The starting design is a 123-residue nanobody that sits against helices and an adjoining loop of its target, a ribosomal protein eL8/eL30/eS12/Gadd45 domain-containing protein from Lactobacillaceae.

Target sequence: MKAQQQILQLLGIARRADKIVSGEAQVIRQLPQRKLKLVFLATDATPTAAKKINDKCQFYQVIVDQSFKRNELSQAIGMARSVVALTDEGFTRKILSLLKNNQENRSTRENGE

Starting nanobody: QVQLVESGGGLVQAGGSLRLSCTASGRSISTFTMAWFRQAPGKERDRVSAISLSGDDTWYHDSVKGRFTISRDNAKNTVYLQMNSLKPEDTAVYYCAAIGLSSGPLGYLIFYWGQGTQVTVSS

This is the structural model for those sequences.
């Protein structure tokens, strides 16, 4: 099973376990509470939404992933969303491991060093 | 690459004030969260204060709330830390940091650090 499929499946499980917050407004509202561990931002989010989410996550020092389109995130959690956040350390560690392996391989190949 | 240079540190008596400045070169600070950290001898580097890109959001460690004020002037590419009512426990090397996101799908936080400026508060 490819890492991206595993991540989307884990997001679905996390949603059913009540371990996500979704939607731009809700994620922005909850970022100051320091309970959001990882944010997913759809690659096709509007530039305004993307800037707002990236700026807030940068300030509150929360990692942002932009690996998935809106339709992929929406299908994974069963609701139409461009922004999804994890609140659980366990799901976050597993998903970050999958994301880091994928990004590390791409970064190594692109940099050549 | 962004380079950060702190200034304004020194020796001050307890109850006094200092204003730290951090001037960036290479890139505009308009795209960065700016922060001040400090490190006392034998301790880990601690976060003191942070300010968002727009300046609309600020954060302060509880030990400095009401005494320290962070501000930024993007036109001068500079961030400030006004330190009032200084205490001996504020003695530390103060570091400016610019905080950005890595390129690529997974946006890791990237910290760019200044060299630090010594603040010493005497009794």
């Amino acid at each position: 099973m490819k890492a991206q499929q595993q991540i989307l499946q884990l997001l679905g499980i996390a949603r059913r376990a009540d371990k996500i917050v979704s939607g731009e407004a809700q994620v922005i509202r909850q970022l100051p509470q320091r309970k959001l561990k990882l944010v997913f931002l759809a690659t096709d989010a509007t530039p305004t939404a993307a800037k707002k989410i990236n700026d807030k996550c940068q300030f509150y020092q929360v990692i942002v992933d932009q690996s998935f389109k809106r339709n992929e995130l929406s299908q994974a959690i069963g609701m139409a969303r461009s922004v999804v956040a994890l609140t659980d350390e366990g799901f976050t560690r597993k998903i970050l491991s999958l994301l880091k392996n994928n990004q590390e391989n791409r970064s190594t190949r692109e940099n050549g060093e | 690459q962004v380079q950060l240079v702190e200034s304004g540190g020194g020796l001050v008596q307890a109850g006094g004030s200092l204003r730290l400045s951090c001037t960036a070169s290479g890139r505009s600070i308009s795209t960065f969260t700016m922060a001040w950290f400090r490190q006392a001898p034998g301790k880990e580097r601690d976060r003191v204060s942070a300010i968002s890109l727009s300046g609309d959001d600020t954060w302060y460690h509880d030990s400095v709330k009401g005494r320290f004020t962070i501000s930024r002037d993007n036109a001068k590419n500079t961030v400030y830390l006004q330190m009032n009512s200084l205490k001996p426990e504020d003695t530390a090397v103060y570091y400016c940091a610019a905080i950005g996101l890595s390129s690529g799908p997974l946006g890791y936080l990237i910290f760019y650090w200044g060299q630090g400026t010594q603040v010493t508060v005497s009794s």

All structures and outcomes here are computed predictions, plausible but not verified by measurement. Residues are numbered sequentially along each chain, not by an antibody scheme.

The binder's CDR1 and CDR2 loops meet a target helix. Binder Thr31 and Thr33 hydrogen-bond to target Gln58, binder Thr33, Ser52 and Asp57 gather around target Phe59, and Asp57 also forms a salt bridge with target Lys56. In CDR3, the backbones of Pro105 and Gly107 pair with those of target Gln66 and Val64, while binder Leu106 nestles among target Ile63, Asp65, Leu96, Leu99 and Lys100. Each round mutates the baseline, meaning the best binder so far.

Round 1. Answer with up, down, or flat: how does p.Phe32Leu + p.Phe111Leu affect binding?

Prediction: Down. In the baseline, binder Phe32 in CDR1 only grazes target Gln58, and Phe111 in CDR3 only grazes target Gln61. With both rings replaced by leucine, the nanobody cannot be placed reliably on the target. Such faint contacts do not explain the loss, and neither mutation can be singled out. The baseline stays.

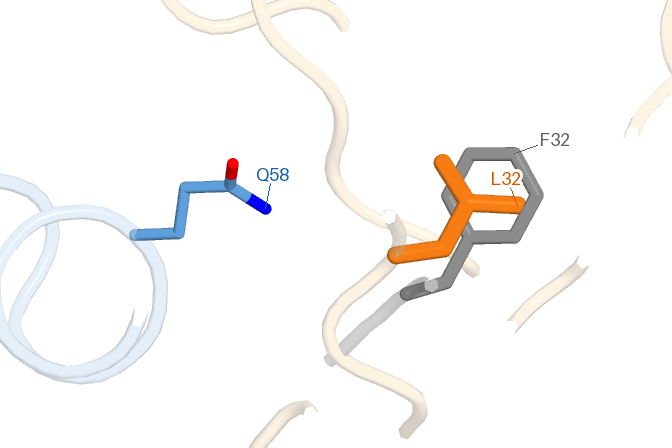
Binder p.Phe32Leu beside target Gln58, with the old side chain in gray, the new one in orange and the target in blue. Dashes in these pictures mark polar contacts in a single prediction; the text follows the consensus of the predictions, so the two can differ.

Round 2. How would you rate p.Ile51Val + p.Ile99Thr as a modification to binding?

Prediction: Harmful, most likely. Binder Ile51 in CDR2 hardly reaches target Phe59, while Ile99 in CDR3 hydrogen-bonds through its backbone to target Gln58. Threonine could offer the same backbone, yet the variant has no dependable modelled fit. Smaller or more polar side chains may support the loops less well, though either mutation could be responsible. Both are dropped.

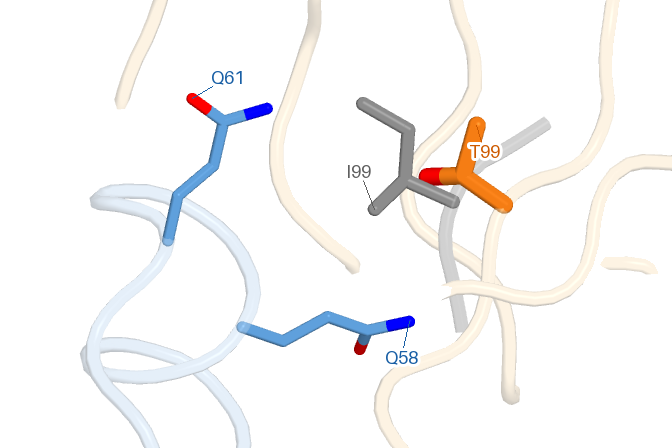
Binder p.Ile99Thr with target Gln58 and Gln61.

Round 3. In your opinion, does p.Tyr108His push affinity up or down?

Prediction: Down. Binder Tyr108 in CDR3 lies against target Ile63 and Lys100, and with histidine the arrangement of the complex becomes uncertain. A smaller, more polar ring probably covers the isoleucine less well, without offering the lysine a negative charge in return. The baseline is unchanged.

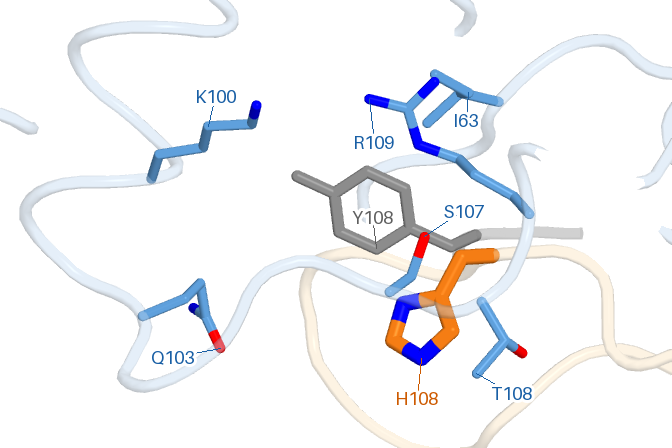
Binder p.Tyr108His with nearby target residues, including Ile63, Lys100 and Gln103.

Round 4. Say we engineer p.Ser103Asp into the binder. Gain, loss, or no real change in binding?

Prediction: No real change. Whether serine or aspartate, this CDR3 residue only brushes target Gln103, so the added charge seems to have little to act on. The backbone hydrogen bond from binder Thr31 to target Gln58 disappears at no evident cost. The mutation is not carried forward.

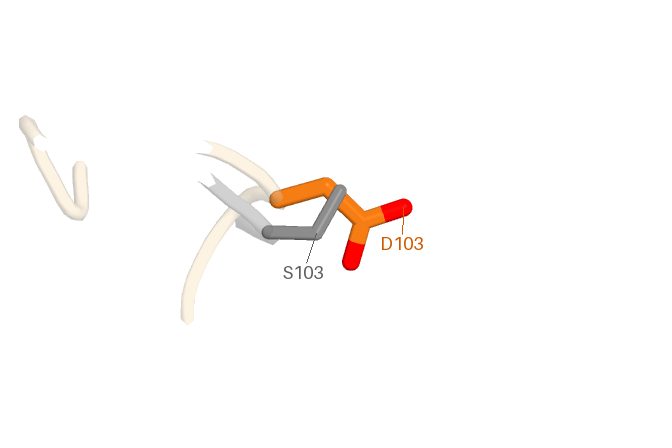
Binder p.Ser103Asp, with no target residue near enough to be drawn.

Round 5. Can I order p.Thr58Arg + p.Leu106His without worrying about losing binding?

Prediction: No, binding likely drops. Binder Thr58 in CDR2 is at the fringe of target Phe59, but binder Leu106 occupies the largely hydrophobic patch around target Ile63, Leu96 and Leu99. The variant finds no convincing placement. A polar histidine in that patch is the natural suspect, although the arginine arrives with it and may contribute. Neither is kept.

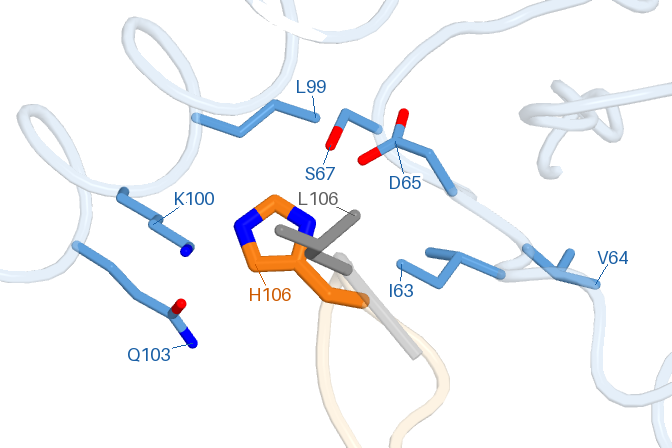
Binder p.Leu106His among target residues including Ile63, Asp65, Leu99 and Lys100.

Round 6. Would you expect p.Leu101Gln to help this binder engage the target?

Prediction: Yes, it should help greatly. Binder Leu101 in CDR3 rests against target Asn54 and Gln58. Glutamine only skims these and target Val64, while binder Ile99 now settles against target Gln61. An amide may suit the polar neighbors better than leucine does, or let the loop shift, but the contacts do not explain so large a gain. This variant becomes the baseline.

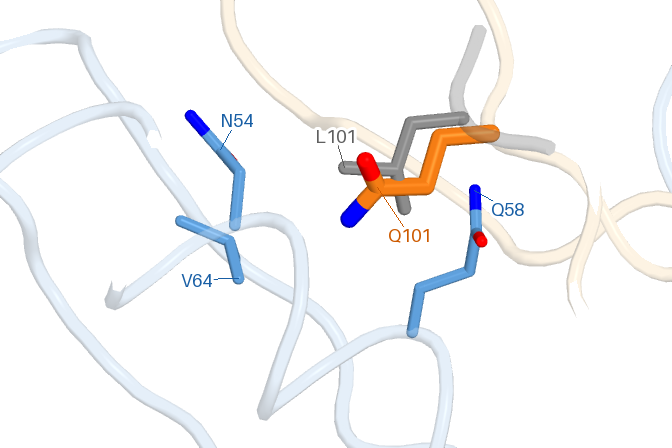
Binder p.Leu101Gln with target Asn54, Gln58 and Val64.

Round 7. Up, down, or flat: how does p.Tyr108Glu affect binding?

Prediction: Up. In this baseline, binder Tyr108 leans on target Ile63. Glutamate trades that contact for a salt bridge with target Lys100, and binder Phe111 gains contact with target Gln61. Pairing with the lysine's positive charge, which histidine cannot do in the same way, appears to be worth more than the aromatic packing. Glu108 joins Gln101 in the baseline.

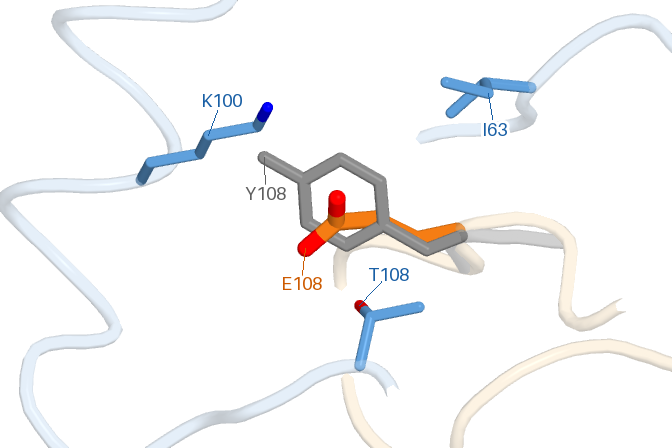
Binder p.Tyr108Glu with target Ile63, Lys100 and Thr108.

Round 8. How would you rate the effect of p.Phe32Tyr on binding?

Prediction: Neutral, most likely. With or without the hydroxyl, this CDR1 ring scarcely meets target Gln58. Binder Thr31 recovers its backbone hydrogen bond to that glutamine, while binder Trp59 and Phe111 ease away from target Phe59 and Gln61, respectively. These shifts may offset one another. The baseline keeps Phe32.

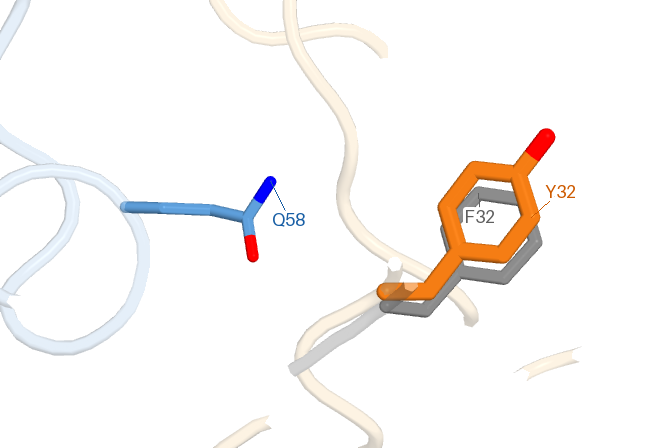
Binder p.Phe32Tyr beside target Gln58.

Round 9. I'd welcome your opinion: does p.Leu106Val move affinity up or down?

Prediction: Down, and steeply. Binder Leu106 touches target Ile63, Asp65, Leu96, Leu99 and Lys100, whereas valine holds on to Leu99 alone. Binder Phe111 also loses its packing against target Gln61. Valine is hydrophobic too, but it is shorter and branches next to the backbone, so it probably cannot reach across the patch. Leucine stays.

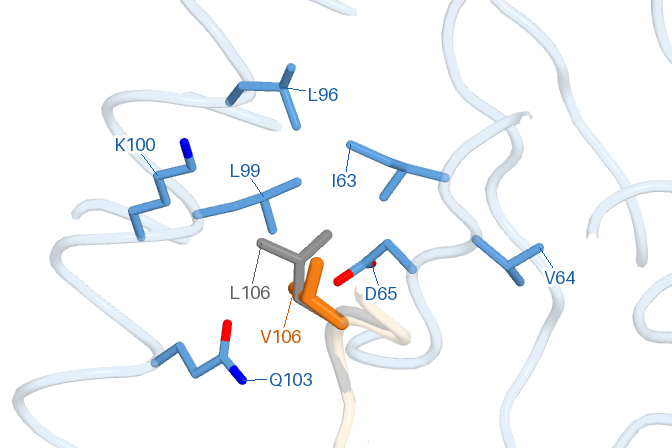
Binder p.Leu106Val among target residues including Ile63, Asp65, Leu96, Leu99 and Lys100.

Round 10. Say we build in p.Leu106Ile + p.Phe111Glu. Gain, loss, or no real change in binding?

Prediction: A large loss. Like valine, isoleucine at binder position 106 retains only target Leu99. Binder Glu111 makes no lasting contact where phenylalanine meets target Gln61. Binder Thr33 also loses its hydrogen bonds and packing with target Gln58, although binder Thr31 and Leu53 pick up contacts on that helix.

The two mutations are not separated here, but the resemblance to valine suggests that position 106 depends on shape, since isoleucine has leucine's atoms with a different branch point. The baseline stands.

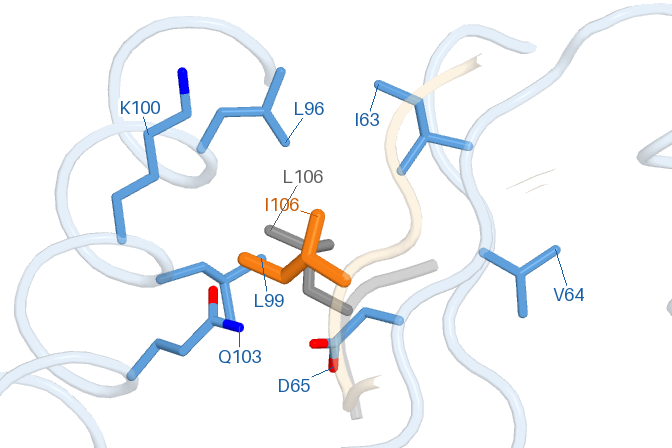
Binder p.Leu106Ile among target residues including Ile63, Leu96, Leu99 and Lys100.

Round 11. Can I order p.Leu109Pro and count on keeping binding?

Prediction: No, binding likely drops sharply. Binder Leu109 in CDR3 presses against target Gln61, whereas proline merely grazes target Ile63. Binder Ile99 also loses its packing with Gln61, and binder Thr33 its hydrogen bonds to target Gln58. Target Asp55 gains a hydrogen bond from the backbone of binder Leu53, but also a like-charged neighbor in binder Asp57. Proline restricts the backbone and may bend CDR3 enough to shift the whole nanobody. It is discarded.

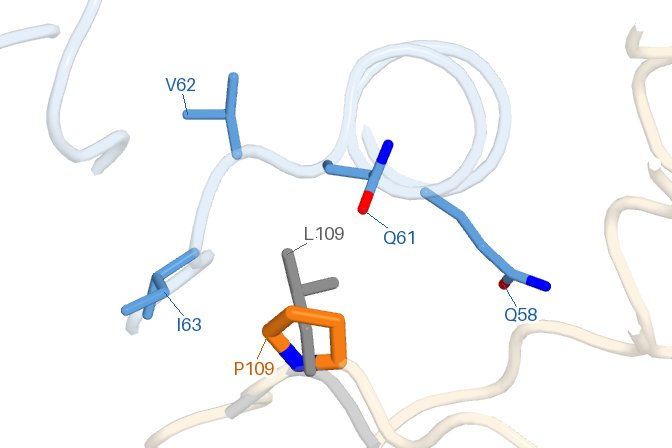
Binder p.Leu109Pro with target Gln58, Gln61, Val62 and Ile63.

Round 12. Would you expect p.Glu108Ser to help the binder engage its target?

Prediction: No, it should hinder engagement severely. The mutation removes the carboxylate that pairs with target Lys100, and no trustworthy complex emerges. Serine offers neither glutamate's charge nor tyrosine's broad surface, which supports the idea that this position needs one or the other. Glu108 remains.

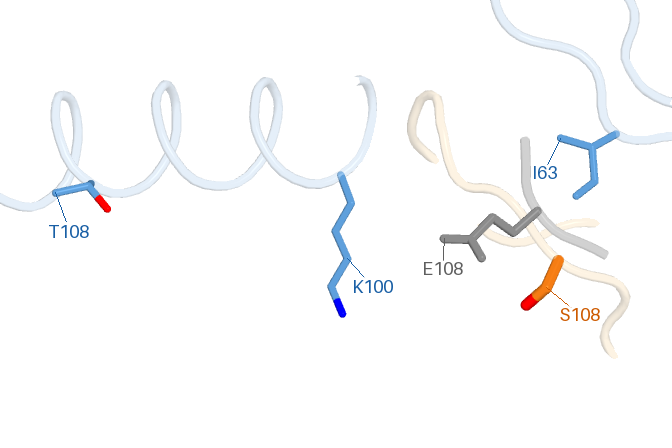
Binder p.Glu108Ser with target Ile63, Lys100 and Thr108.

Round 13. Answer with up, down, or flat: what does p.Gly107Lys do to binding?

Prediction: Up. Lysine preserves this CDR3 position's backbone hydrogen bond with target Val64 and adds packing against target Asn54, Val64 and Gln66. Binder Gln101 now hydrogen-bonds to the backbone of target Asn54, and binder Thr31 to target Gln58, although binder Leu106 slips from target Leu96. The long side chain probably fills space that glycine leaves empty. Lys107 enters the baseline.

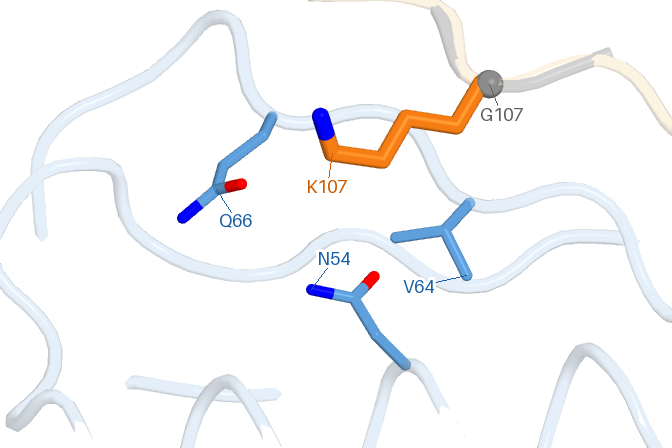
Binder p.Gly107Lys with target Asn54, Val64 and Gln66.

Round 14. How would you rate p.Gln101Phe + p.Phe111Glu as a change to binding?

Prediction: Beneficial, most likely. Binder position 101 gives up its hydrogen bond and spreads a ring across target Asn54, Cys57, Gln58 and Val64. Binder Glu111 hardly reaches target Gln61, against which Phe111 rests. Binder Lys107 loses contact with target Asn54, and binder Ser54 gains a hydrogen bond to target Asp55, though the like-charged binder Asp56 and Asp57 also draw near it.

The ring's broad packing is a plausible source of the gain, but neither mutation is tested alone. Both pass into the baseline.

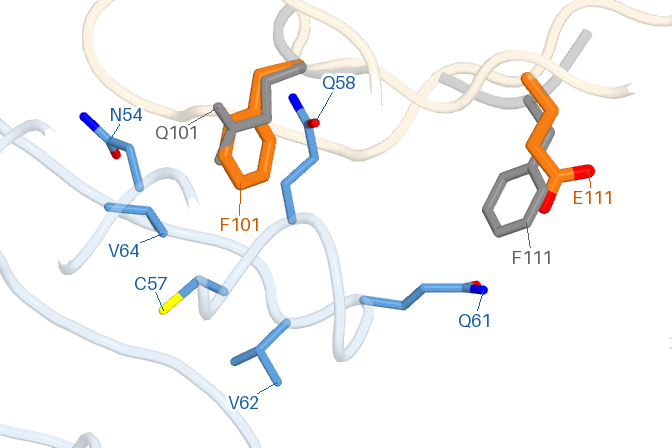
Binder p.Gln101Phe + p.Phe111Glu with target Asn54, Cys57, Gln58, Gln61, Val62 and Val64.

Round 15. What is your view: does p.Ile99Ser push affinity up or down?

Prediction: Down, by a wide margin. Binder Ile99 now only skims target Gln58 and Gln61, yet the serine variant cannot be positioned with confidence. Direct contacts do not account for this. The isoleucine may brace CDR3 from within, which would also fit the loss in round 2, where threonine is one of the mutations. Ile99 is retained.

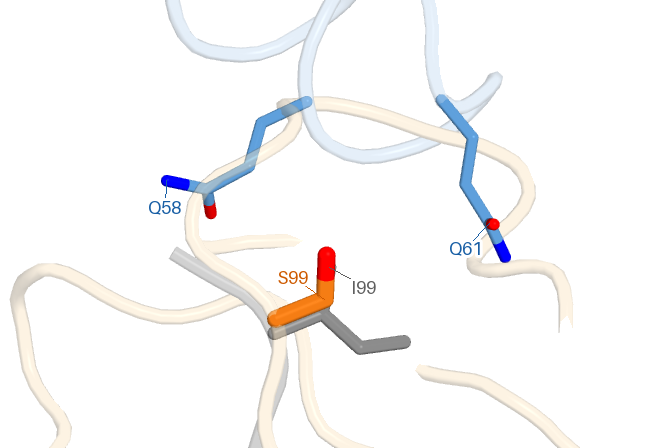
Binder p.Ile99Ser, laid onto the earlier design's pose, with target Gln58 and Gln61.

Round 16. Say we engineer p.Lys107Met into the binder. Gain, loss, or no real change in binding?

Prediction: No real change. Methionine, like lysine, lies against target Val64 and keeps the hydrogen bond between their backbones. Because an uncharged chain of similar length does as well, lysine's advantage over glycine probably comes from packing more than charge. The baseline keeps Lys107.

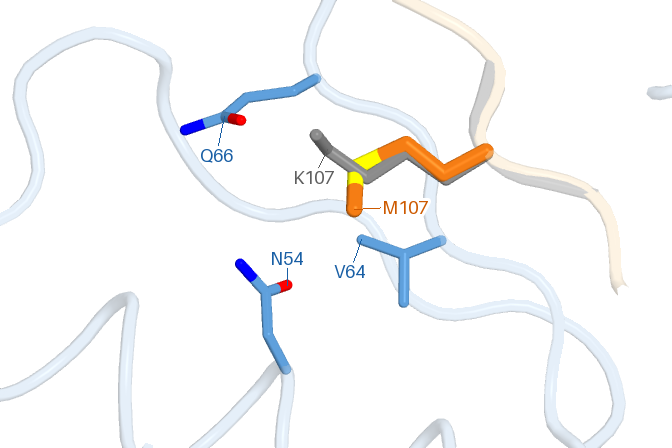
Binder p.Lys107Met with target Asn54, Val64 and Gln66.

The best design overall is the one from round 14. It differs from the start by p.Leu101Phe + p.Gly107Lys + p.Tyr108Glu + p.Phe111Glu, all in CDR3. Its interface is modelled with confidence, and it is predicted to bind far better than the starting nanobody.

Final nanobody: QVQLVESGGGLVQAGGSLRLSCTASGRSISTFTMAWFRQAPGKERDRVSAISLSGDDTWYHDSVKGRFTISRDNAKNTVYLQMNSLKPEDTAVYYCAAIGFSSGPLKELIEYWGQGTQVTVSS

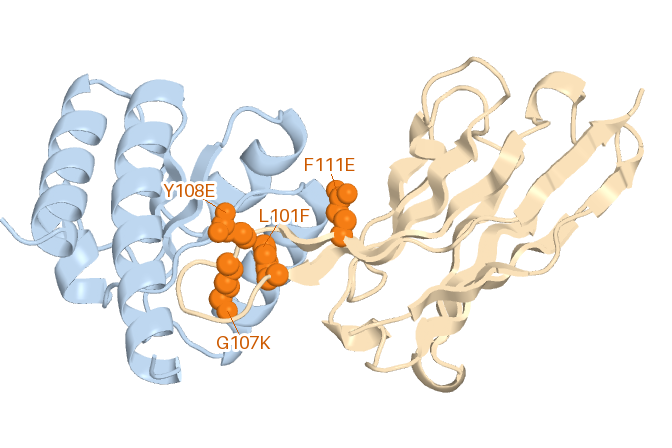
The whole final complex, with the target in pale blue, the binder in pale orange and the side chains that differ from the start as orange spheres.

Against this target, the predictions favor a binder whose CDR3 backbone pairs with target Val64 and Gln66, while CDR1 and CDR2 hold target Lys56, Gln58 and Phe59. On the binder, they favor leucine at 106 for the patch around target Ile63, Leu96 and Leu99, glutamate at 108 opposite target Lys100, and a long side chain at 107, either lysine or methionine, over target Val64. At 101, glutamine fares far better than leucine, and phenylalanine better again when accompanied by Glu111. Binder Leu109 is worth keeping against target Gln61, and so is Ile99, despite its slight contact.

The predictions disfavor valine and probably isoleucine at binder position 106, serine or histidine at 108, proline at 109, and a small polar residue at 99. Aspartate at 103 and tyrosine at 32, both on the rim of the interface, are expected to make little difference.